Biochemist: The target is a bacterial virulence protein, with this sequence: MQNKLHWAIHGKTAAEVIVSRADATKDSMGLTTWKDAPSGKIQKFDVVVAKNYLTENELAQLQRLVSAYLDVAEDMAMRQIPMTMQDWETRLNRFIAATDREILQDAGKVSAEIAEAHALSEFEKYRIVQDRLFESDFDRMLKQLPSEGDAS

The starting minibinder is: DLVFRFGGNIRARVRFDEERNFWYVSLQMEKDDSGFSLRDRFRFLVTFVPRDELLEVISFGVELLELL

The two are predicted to dock like this:
Amino acid sequence: MQNKLHWAIHGKTAAEVIVSRADATKDSMGLTTWKDAPSGKIQKFDVVVAKNYLTENELAQLQRLVSAYLDVAEDMAMRQIPMTMQDWETRLNRFIAATDREILQDAGKVSAEIAEAHALSEFEKYRIVQDRLFESDFDRMLKQLPSEGDAS
Amino acid sequence: DLVFRFGGNIRARVRFDEERNFWYVSLQMEKDDSGFSLRDRFRFLVTFVPRDELLEVISFGVELLELL
Repeated sequence: MQNKLHWAIHGKTAAEVIVSRADATKDSMGLTTWKDAPSGKIQKFDVVVAKNYLTENELAQLQRLVSAYLDVAEDMAMRQIPMTMQDWETRLNRFIAATDREILQDAGKVSAEIAEAHALSEFEKYRIVQDRLFESDFDRMLKQLPSEGDAS
Repeated sequence: DLVFRFGGNIRARVRFDEERNFWYVSLQMEKDDSGFSLRDRFRFLVTFVPRDELLEVISFGVELLELL
């Protein structure tokens, strides 16, 4: 289901976004957001989430589309109309089409397992660079504070 | 009611309605703590599902909320 929403916004599945954008040589490994952004470290759980690689515009469009779809679902629930999984899928397709967006026809070309392995492999390379950067910031902060051990 | 947690910020609350023969499902996602009202702090998905589709709908709803 996430793949249909990702495809509708930027023409890639979640796995395709991760494989195409996760790169240890890029600033922040290609992530545009993560849990402790902007000053905190990127963690393993951040790098396997496709939305973390979206541009600000792509993410805003995705979240607006999802929020609108959830509002429709809330209206159905307030009217006590039950929804099967088939109903959810049918309504999602109709909703995407109503916004003049294309619907994903296939499962995509990259498995979720391949995308996760790629992101984690890139993270292991990036972690070395990230740790070095955070050590430099820590050393700079120590110069701004009294000597540790004496400041208690 | 039964309560399940997902990803640290999503809770599923479920109750079976024997009279209507479906599950009441409420998924709650906690947003950033930037607002003062309940609406500003949480996003909800409430739905009613057939007896045999509970886990599938929860999984689907969690996937949707995780995009926010």

Structural biologist: All the structures and outcomes here are computed predictions, with no experimental check.

Biochemist: What do the binder substitutions F48Y and E63K do?

Structural biologist: Predicted affinity stays about level, so the starting sequence remains the working design. On binder strand 4, Tyr48 keeps the backbone hydrogen bond to target Met83 but loses target Ala77. On the binder's helix, Lys63 gives up a backbone hydrogen bond to target Gln2.

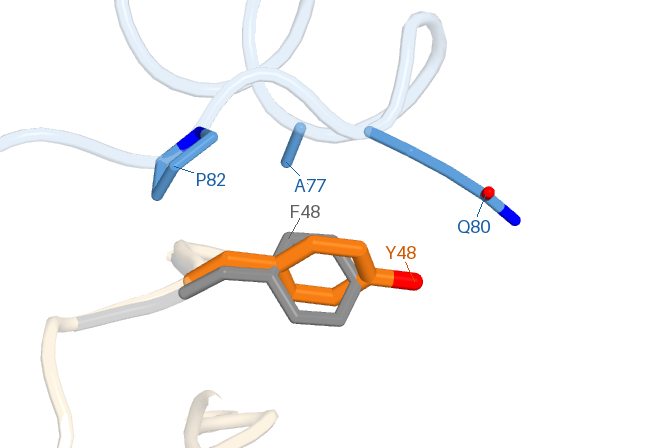
F48Y is shown with the old side chain gray, the new one orange, and target Ala77, Gln80 and Pro82 blue. Here and below, any dashes link polar atoms that lie close in one sampled model; the text counts only contacts that most of the models share.

Biochemist: What about R43W, T47Y, P50V and L68Y?

Structural biologist: This mutant is expected to be a weaker binder. On strand 4, binder Arg43 hydrogen-bonds to target Ser67 and forms a salt bridge with target Asp71; tryptophan does neither. Binder positions 47 and 50 also lose their hold on target Trp88 and Thr84, respectively, and the pose shifts, so the cause may be shared.

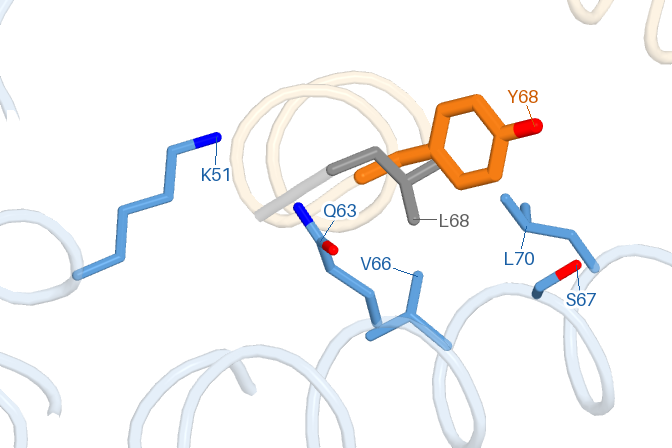
L68Y is shown with target Gln63, Val66, Ser67 and Leu70.

Biochemist: And E66I with L67K?

Structural biologist: The modelled interaction gets weaker. Near the helix's end, binder Leu67 nestles against target Leu5, Leu62 and Val66, a hydrophobic patch that probably suits lysine poorly. Those contacts disappear, the binder shifts, and its Arg43 loses the salt bridge.

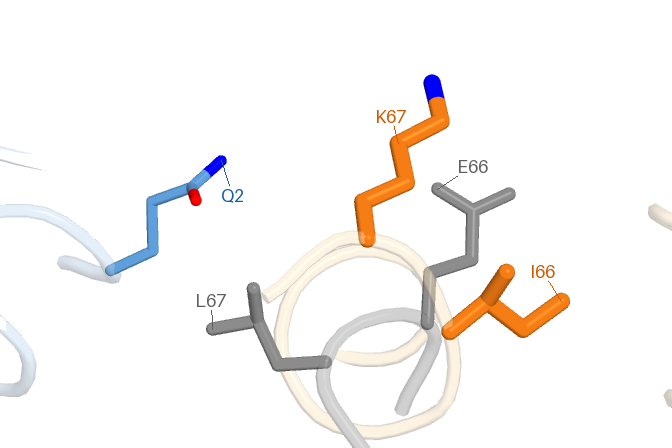
L67K and E66I appear near target Gln2, with the old binder laid onto the new pose.

Biochemist: How do V49W and L67N fare?

Structural biologist: Predicted affinity decreases. Binder Asn67 hydrogen-bonds to target Gln2 and His6, which apparently cannot replace leucine's nonpolar contacts with target Leu5 and Val66. On strand 4, binder Trp49 finds no lasting partner, and binder Arg43 loses its hydrogen bond.

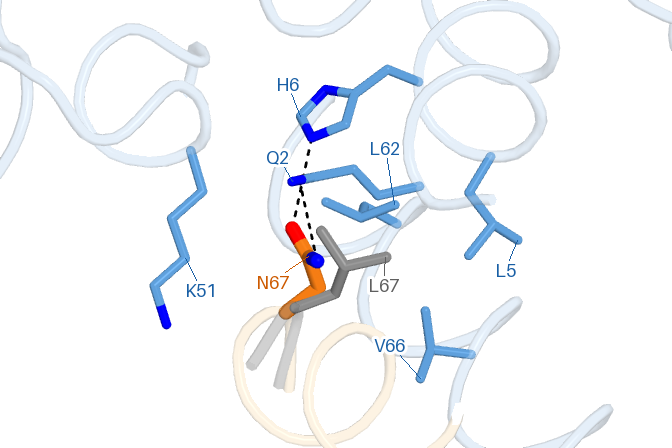
L67N is shown among target Gln2, Leu5, His6, Leu62 and Val66.

Biochemist: What happens with V46D and L65F?

Structural biologist: The modelled interaction is about as strong as before. Binder Asp46 only grazes target Ala77, where valine rests, while Phe65 on the binder's helix makes fuller contact with target Leu70. Loss and gain may cancel, and neither substitution is kept.

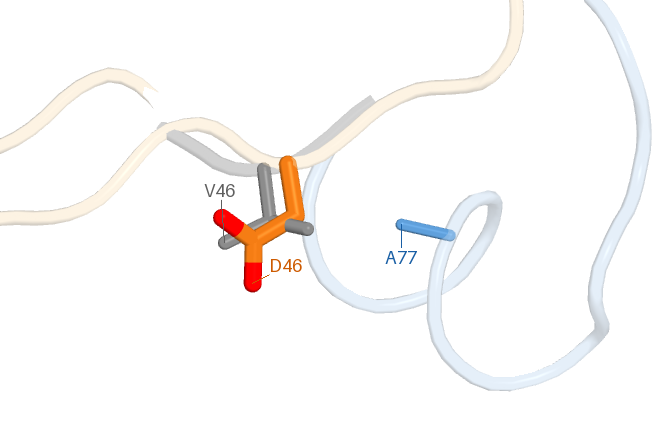
V46D is shown beside target Ala77.

Biochemist: And R20Y, V46L, T47A and F48L together?

Structural biologist: Predicted affinity hardly moves, so the working design stands. Binder Leu48 preserves phenylalanine's contacts, binder Ala47 still reaches target Trp88, and binder Leu46 trades target Ala77 for Glu74. The hydrogen bond from binder loop residue Arg20 to target Gln80 disappears, suggesting it is dispensable.

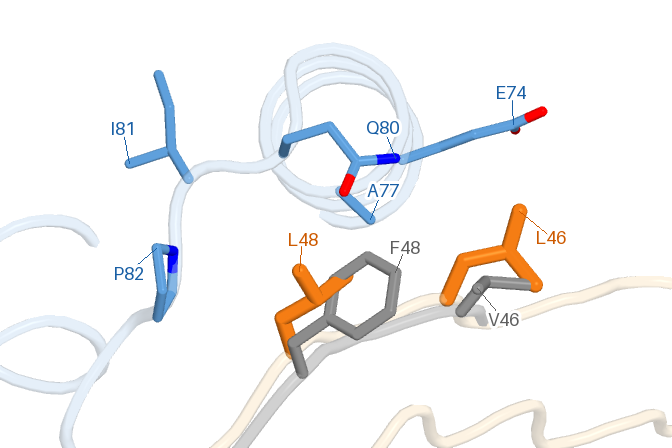
F48L and V46L appear with target Glu74, Ala77, Gln80 and Pro82.

Biochemist: What do F22W and L45V do?

Structural biologist: Predicted affinity increases, and this becomes the working design. On binder strand 3, Trp22 offers target Pro82 a broader ring. The smaller binder Val45 keeps target Leu70 but releases target Trp88, which now meets binder Val57. The hydrophobic surfaces may fit better, though neither substitution can be credited alone.

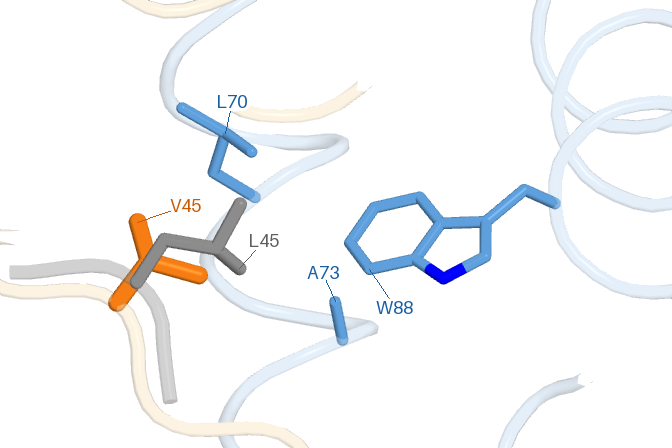
L45V is shown with target Leu70, Ala73 and Trp88.

Biochemist: How about R43E, E53N, E63Y and L65W?

Structural biologist: This mutant is expected to be a far weaker binder. It cannot be placed reliably on the target, so its contacts are unknown. Replacing binder Arg43 with a negative charge near target Asp71 is a plausible contributor.

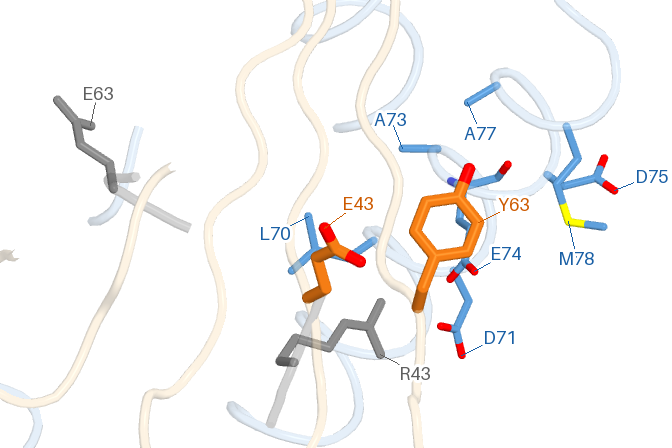
R43E and E63Y are laid onto the earlier design's pose, with target Leu70, Asp71 and Glu74.

Biochemist: And W22F with E63F?

Structural biologist: The pair is expected to hurt. Binder Phe22 still meets target Pro82, while binder Phe63 leans on target Gln2 but loses the backbone hydrogen bond there and the contact with target Met1. Binder Val57 also leaves target Trp88. Either substitution could be responsible.

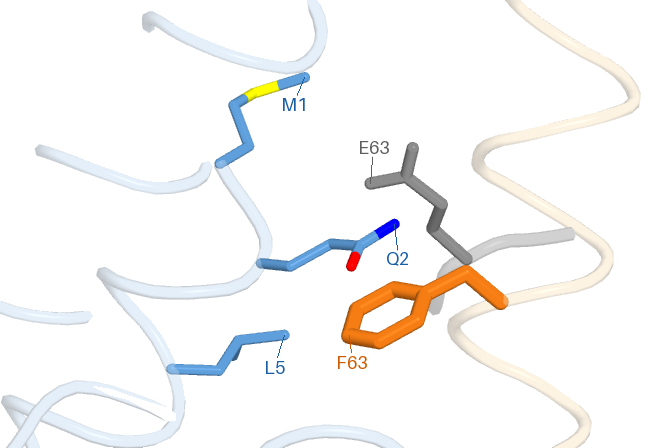
E63F is shown beside target Met1, Gln2 and Leu5.

Biochemist: What comes of D32E, F44D, V46T and E66R?

Structural biologist: The modelled interaction gets stronger, and all four enter the working design. Binder Thr46, similar in shape to valine, stays against target Ala77 and adds a backbone hydrogen bond to target Glu74. Binder Arg66 keeps the backbone bond to target Lys51, while binder positions 32 and 44 still make little or no contact. Which substitution matters is unclear.

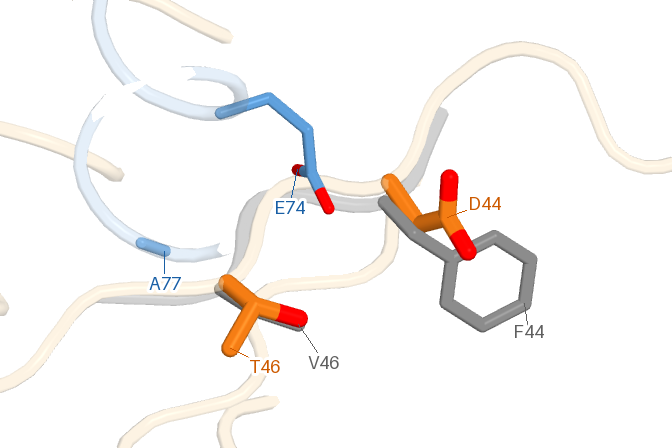
V46T and F44D appear with target Glu74 and Ala77.

Biochemist: What about K31R and E53D?

Structural biologist: They are expected to help, and both are carried forward. On the binder's helix, Asp53 touches target Thr84 and hydrogen-bonds to the backbone of target Met85, just as the longer glutamate does. Binder loop position 31 has no stable partner either way, so the contacts do not explain the gain.

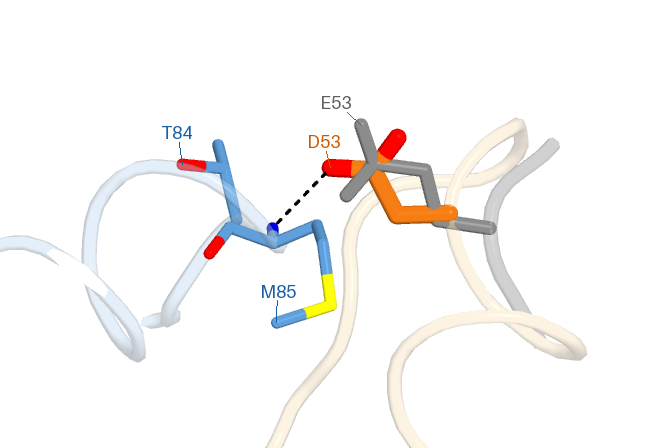
E53D is shown beside target Thr84 and Met85.

Biochemist: And Q28V with F48V?

Structural biologist: Predicted affinity decreases. The smaller binder Val48 keeps its backbone bond but no longer reaches target Gln80, and binder Asp44 comes close to the like-charged target Glu74. Binder position 28, on strand 3, stays off the interface, though an indirect effect is possible.

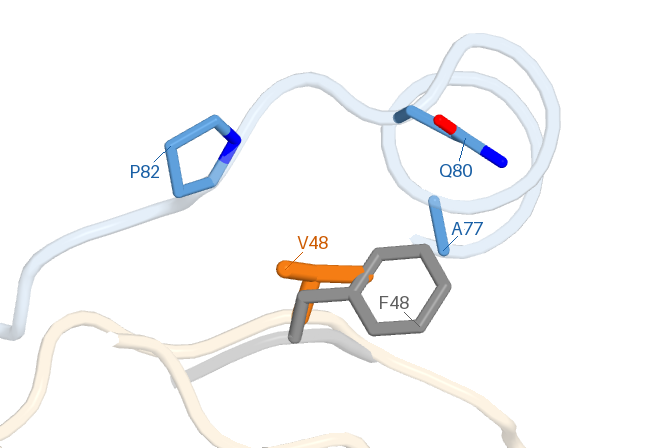
F48V is shown with target Ala77, Gln80 and Pro82.

Biochemist: How do R20Q, V45T, E56V and L68I turn out?

Structural biologist: The modelled interaction gets weaker. Binder Val56 and Ile68 retain their predecessors' contacts, and binder Arg20 has little to lose. However, target Glu74 loses both its contact with binder position 45 and the salt bridge it now forms with binder Arg43. That arginine also releases target Ser67, so disturbing it may contribute.

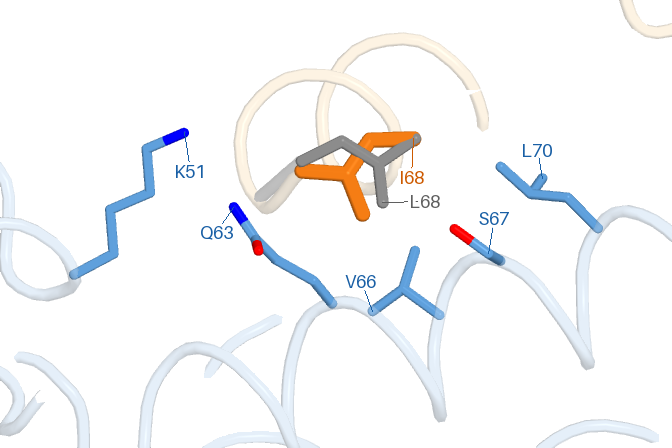
L68I appears with target Gln63, Val66, Ser67 and Leu70.

Biochemist: What do R43L and E63W do?

Structural biologist: Predicted affinity decreases sharply. Binder Leu43 loses all of arginine's contacts, including the salt bridges to target Asp71 and Glu74. Binder Trp63 still hydrogen-bonds to target Gln2 and reaches target Leu5, making the missing arginine the likelier cause.

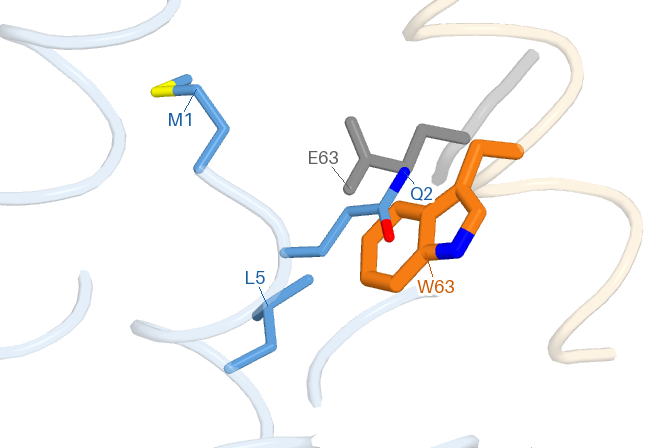
E63W is shown near target Met1, Gln2 and Leu5.

Biochemist: And D44F with F60Y?

Structural biologist: They are expected to make little difference, and are not kept. On the helix, binder Tyr60 lies against target Met1, Met85 and Trp88 as phenylalanine does, so either ring seems acceptable. Binder position 44 only brushes target Glu74 either way, suggesting its aspartate is not essential.

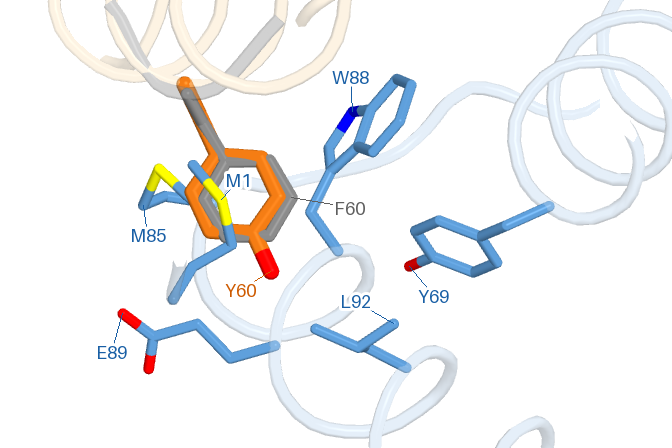
F60Y appears among target Met1, Tyr69, Met85 and Trp88.

Biochemist: What about T46I, F60Q, L64F and L68Y?

Structural biologist: This mutant is expected to be a much weaker binder. Binder Ile46 keeps target Ala77, but polar Gln60 and bulky Phe64 on the binder's helix both lose target Trp88. Binder Tyr68 loses target Gln63, and binder Asp53 lets go of target Thr84 and Met85. The helix probably sits less snugly along its length.

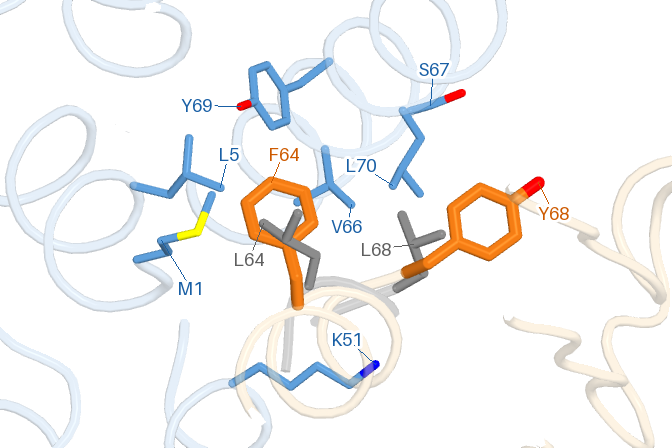
L64F and L68Y are shown with target Met1, Leu5, Val66, Tyr69 and Leu70.

Biochemist: How do R43H, F48H, V49I and L65K fare?

Structural biologist: The modelled interaction gets far weaker. No dependable arrangement emerges, so contacts cannot be compared. Histidine is shorter than arginine and mostly neutral, so binder His43 would probably pair poorly with target Asp71 and Glu74, although the other substitutions may contribute.

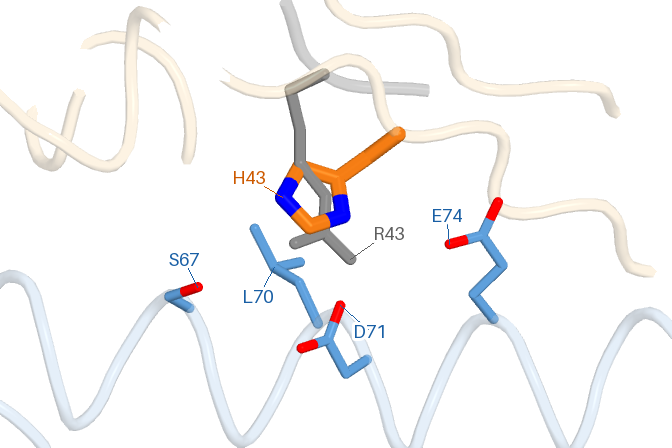
R43H is shown with target Ser67, Leu70, Asp71 and Glu74.

Biochemist: And F48V with G61V?

Structural biologist: Predicted affinity is roughly unchanged, and the working design stays. Binder Val48 again loses target Gln80, but Val61 on the binder's helix reaches target Trp88, which glycine does not. That may compensate, or F48V may cost little and Q28V may account for the earlier decrease.

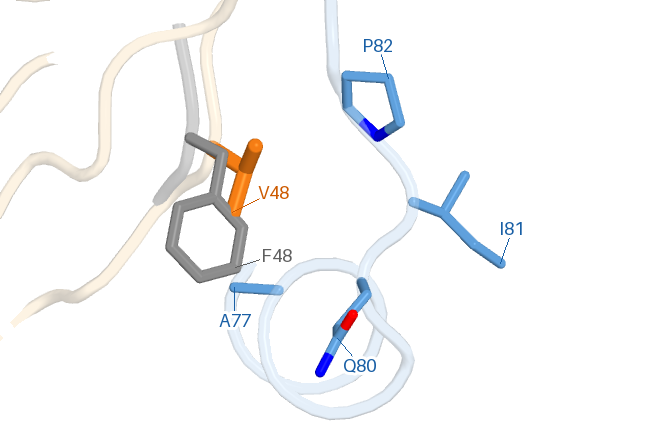
F48V appears beside target Ala77, Gln80, Ile81 and Pro82.

Biochemist: What happens with R43N and F48Y?

Structural biologist: They are expected to hurt badly. Binder Tyr48 keeps phenylalanine's contacts and is tolerated in the first mutant, whereas the short, neutral binder Asn43 loses all of arginine's. That points to position 43.

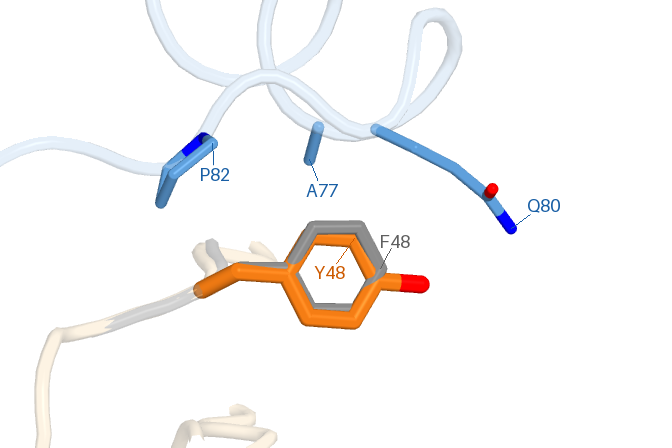
F48Y is shown against target Ala77, Gln80 and Pro82.

Biochemist: Which design is best overall?

Structural biologist: The working design carrying F22W, K31R, D32E, F44D, L45V, V46T, E53D and E66R, which is expected to be a far stronger binder than the start: DLVFRFGGNIRARVRFDEERNWWYVSLQMEREDSGFSLRDRFRDVTTFVPRDDLLEVISFGVELLRLL

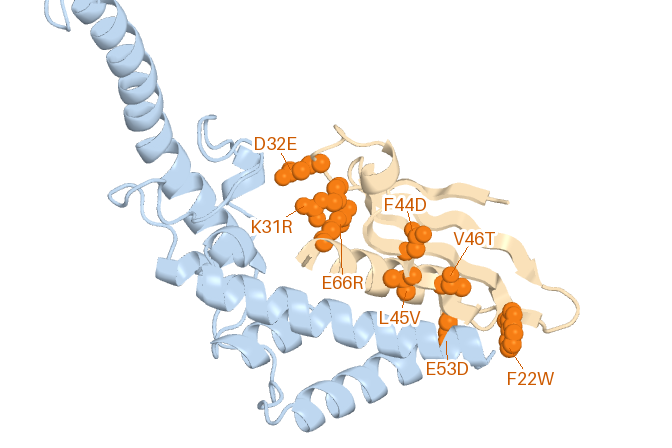
The final complex shows the target in pale blue and the binder in pale orange, with side chains that differ from the start as orange spheres.

Biochemist: So what does this target want from a binder?

Structural biologist: The predictions favor arginine at binder position 43, long and positive enough to engage target Ser67, Asp71 and Glu74. Every mutant replacing it has lower predicted affinity, though each carries other substitutions too.

They also favor a hydrophobic face on the binder's helix: Val57, an aromatic ring at 60 and Leu64 around target Trp88, and binder Leu67 against target Leu5, Leu62 and Val66. Binder Trp22, Val45, Thr46 and Asp53 belong to favorable combinations, without being isolated. Binder position 48 hydrogen-bonds through its backbone and appears to accept phenylalanine, tyrosine or leucine.

The predictions argue against removing the binder's positive charge at 43, putting polar side chains at 67, or combining a polar residue at 60 with bulky rings at 64 and 68.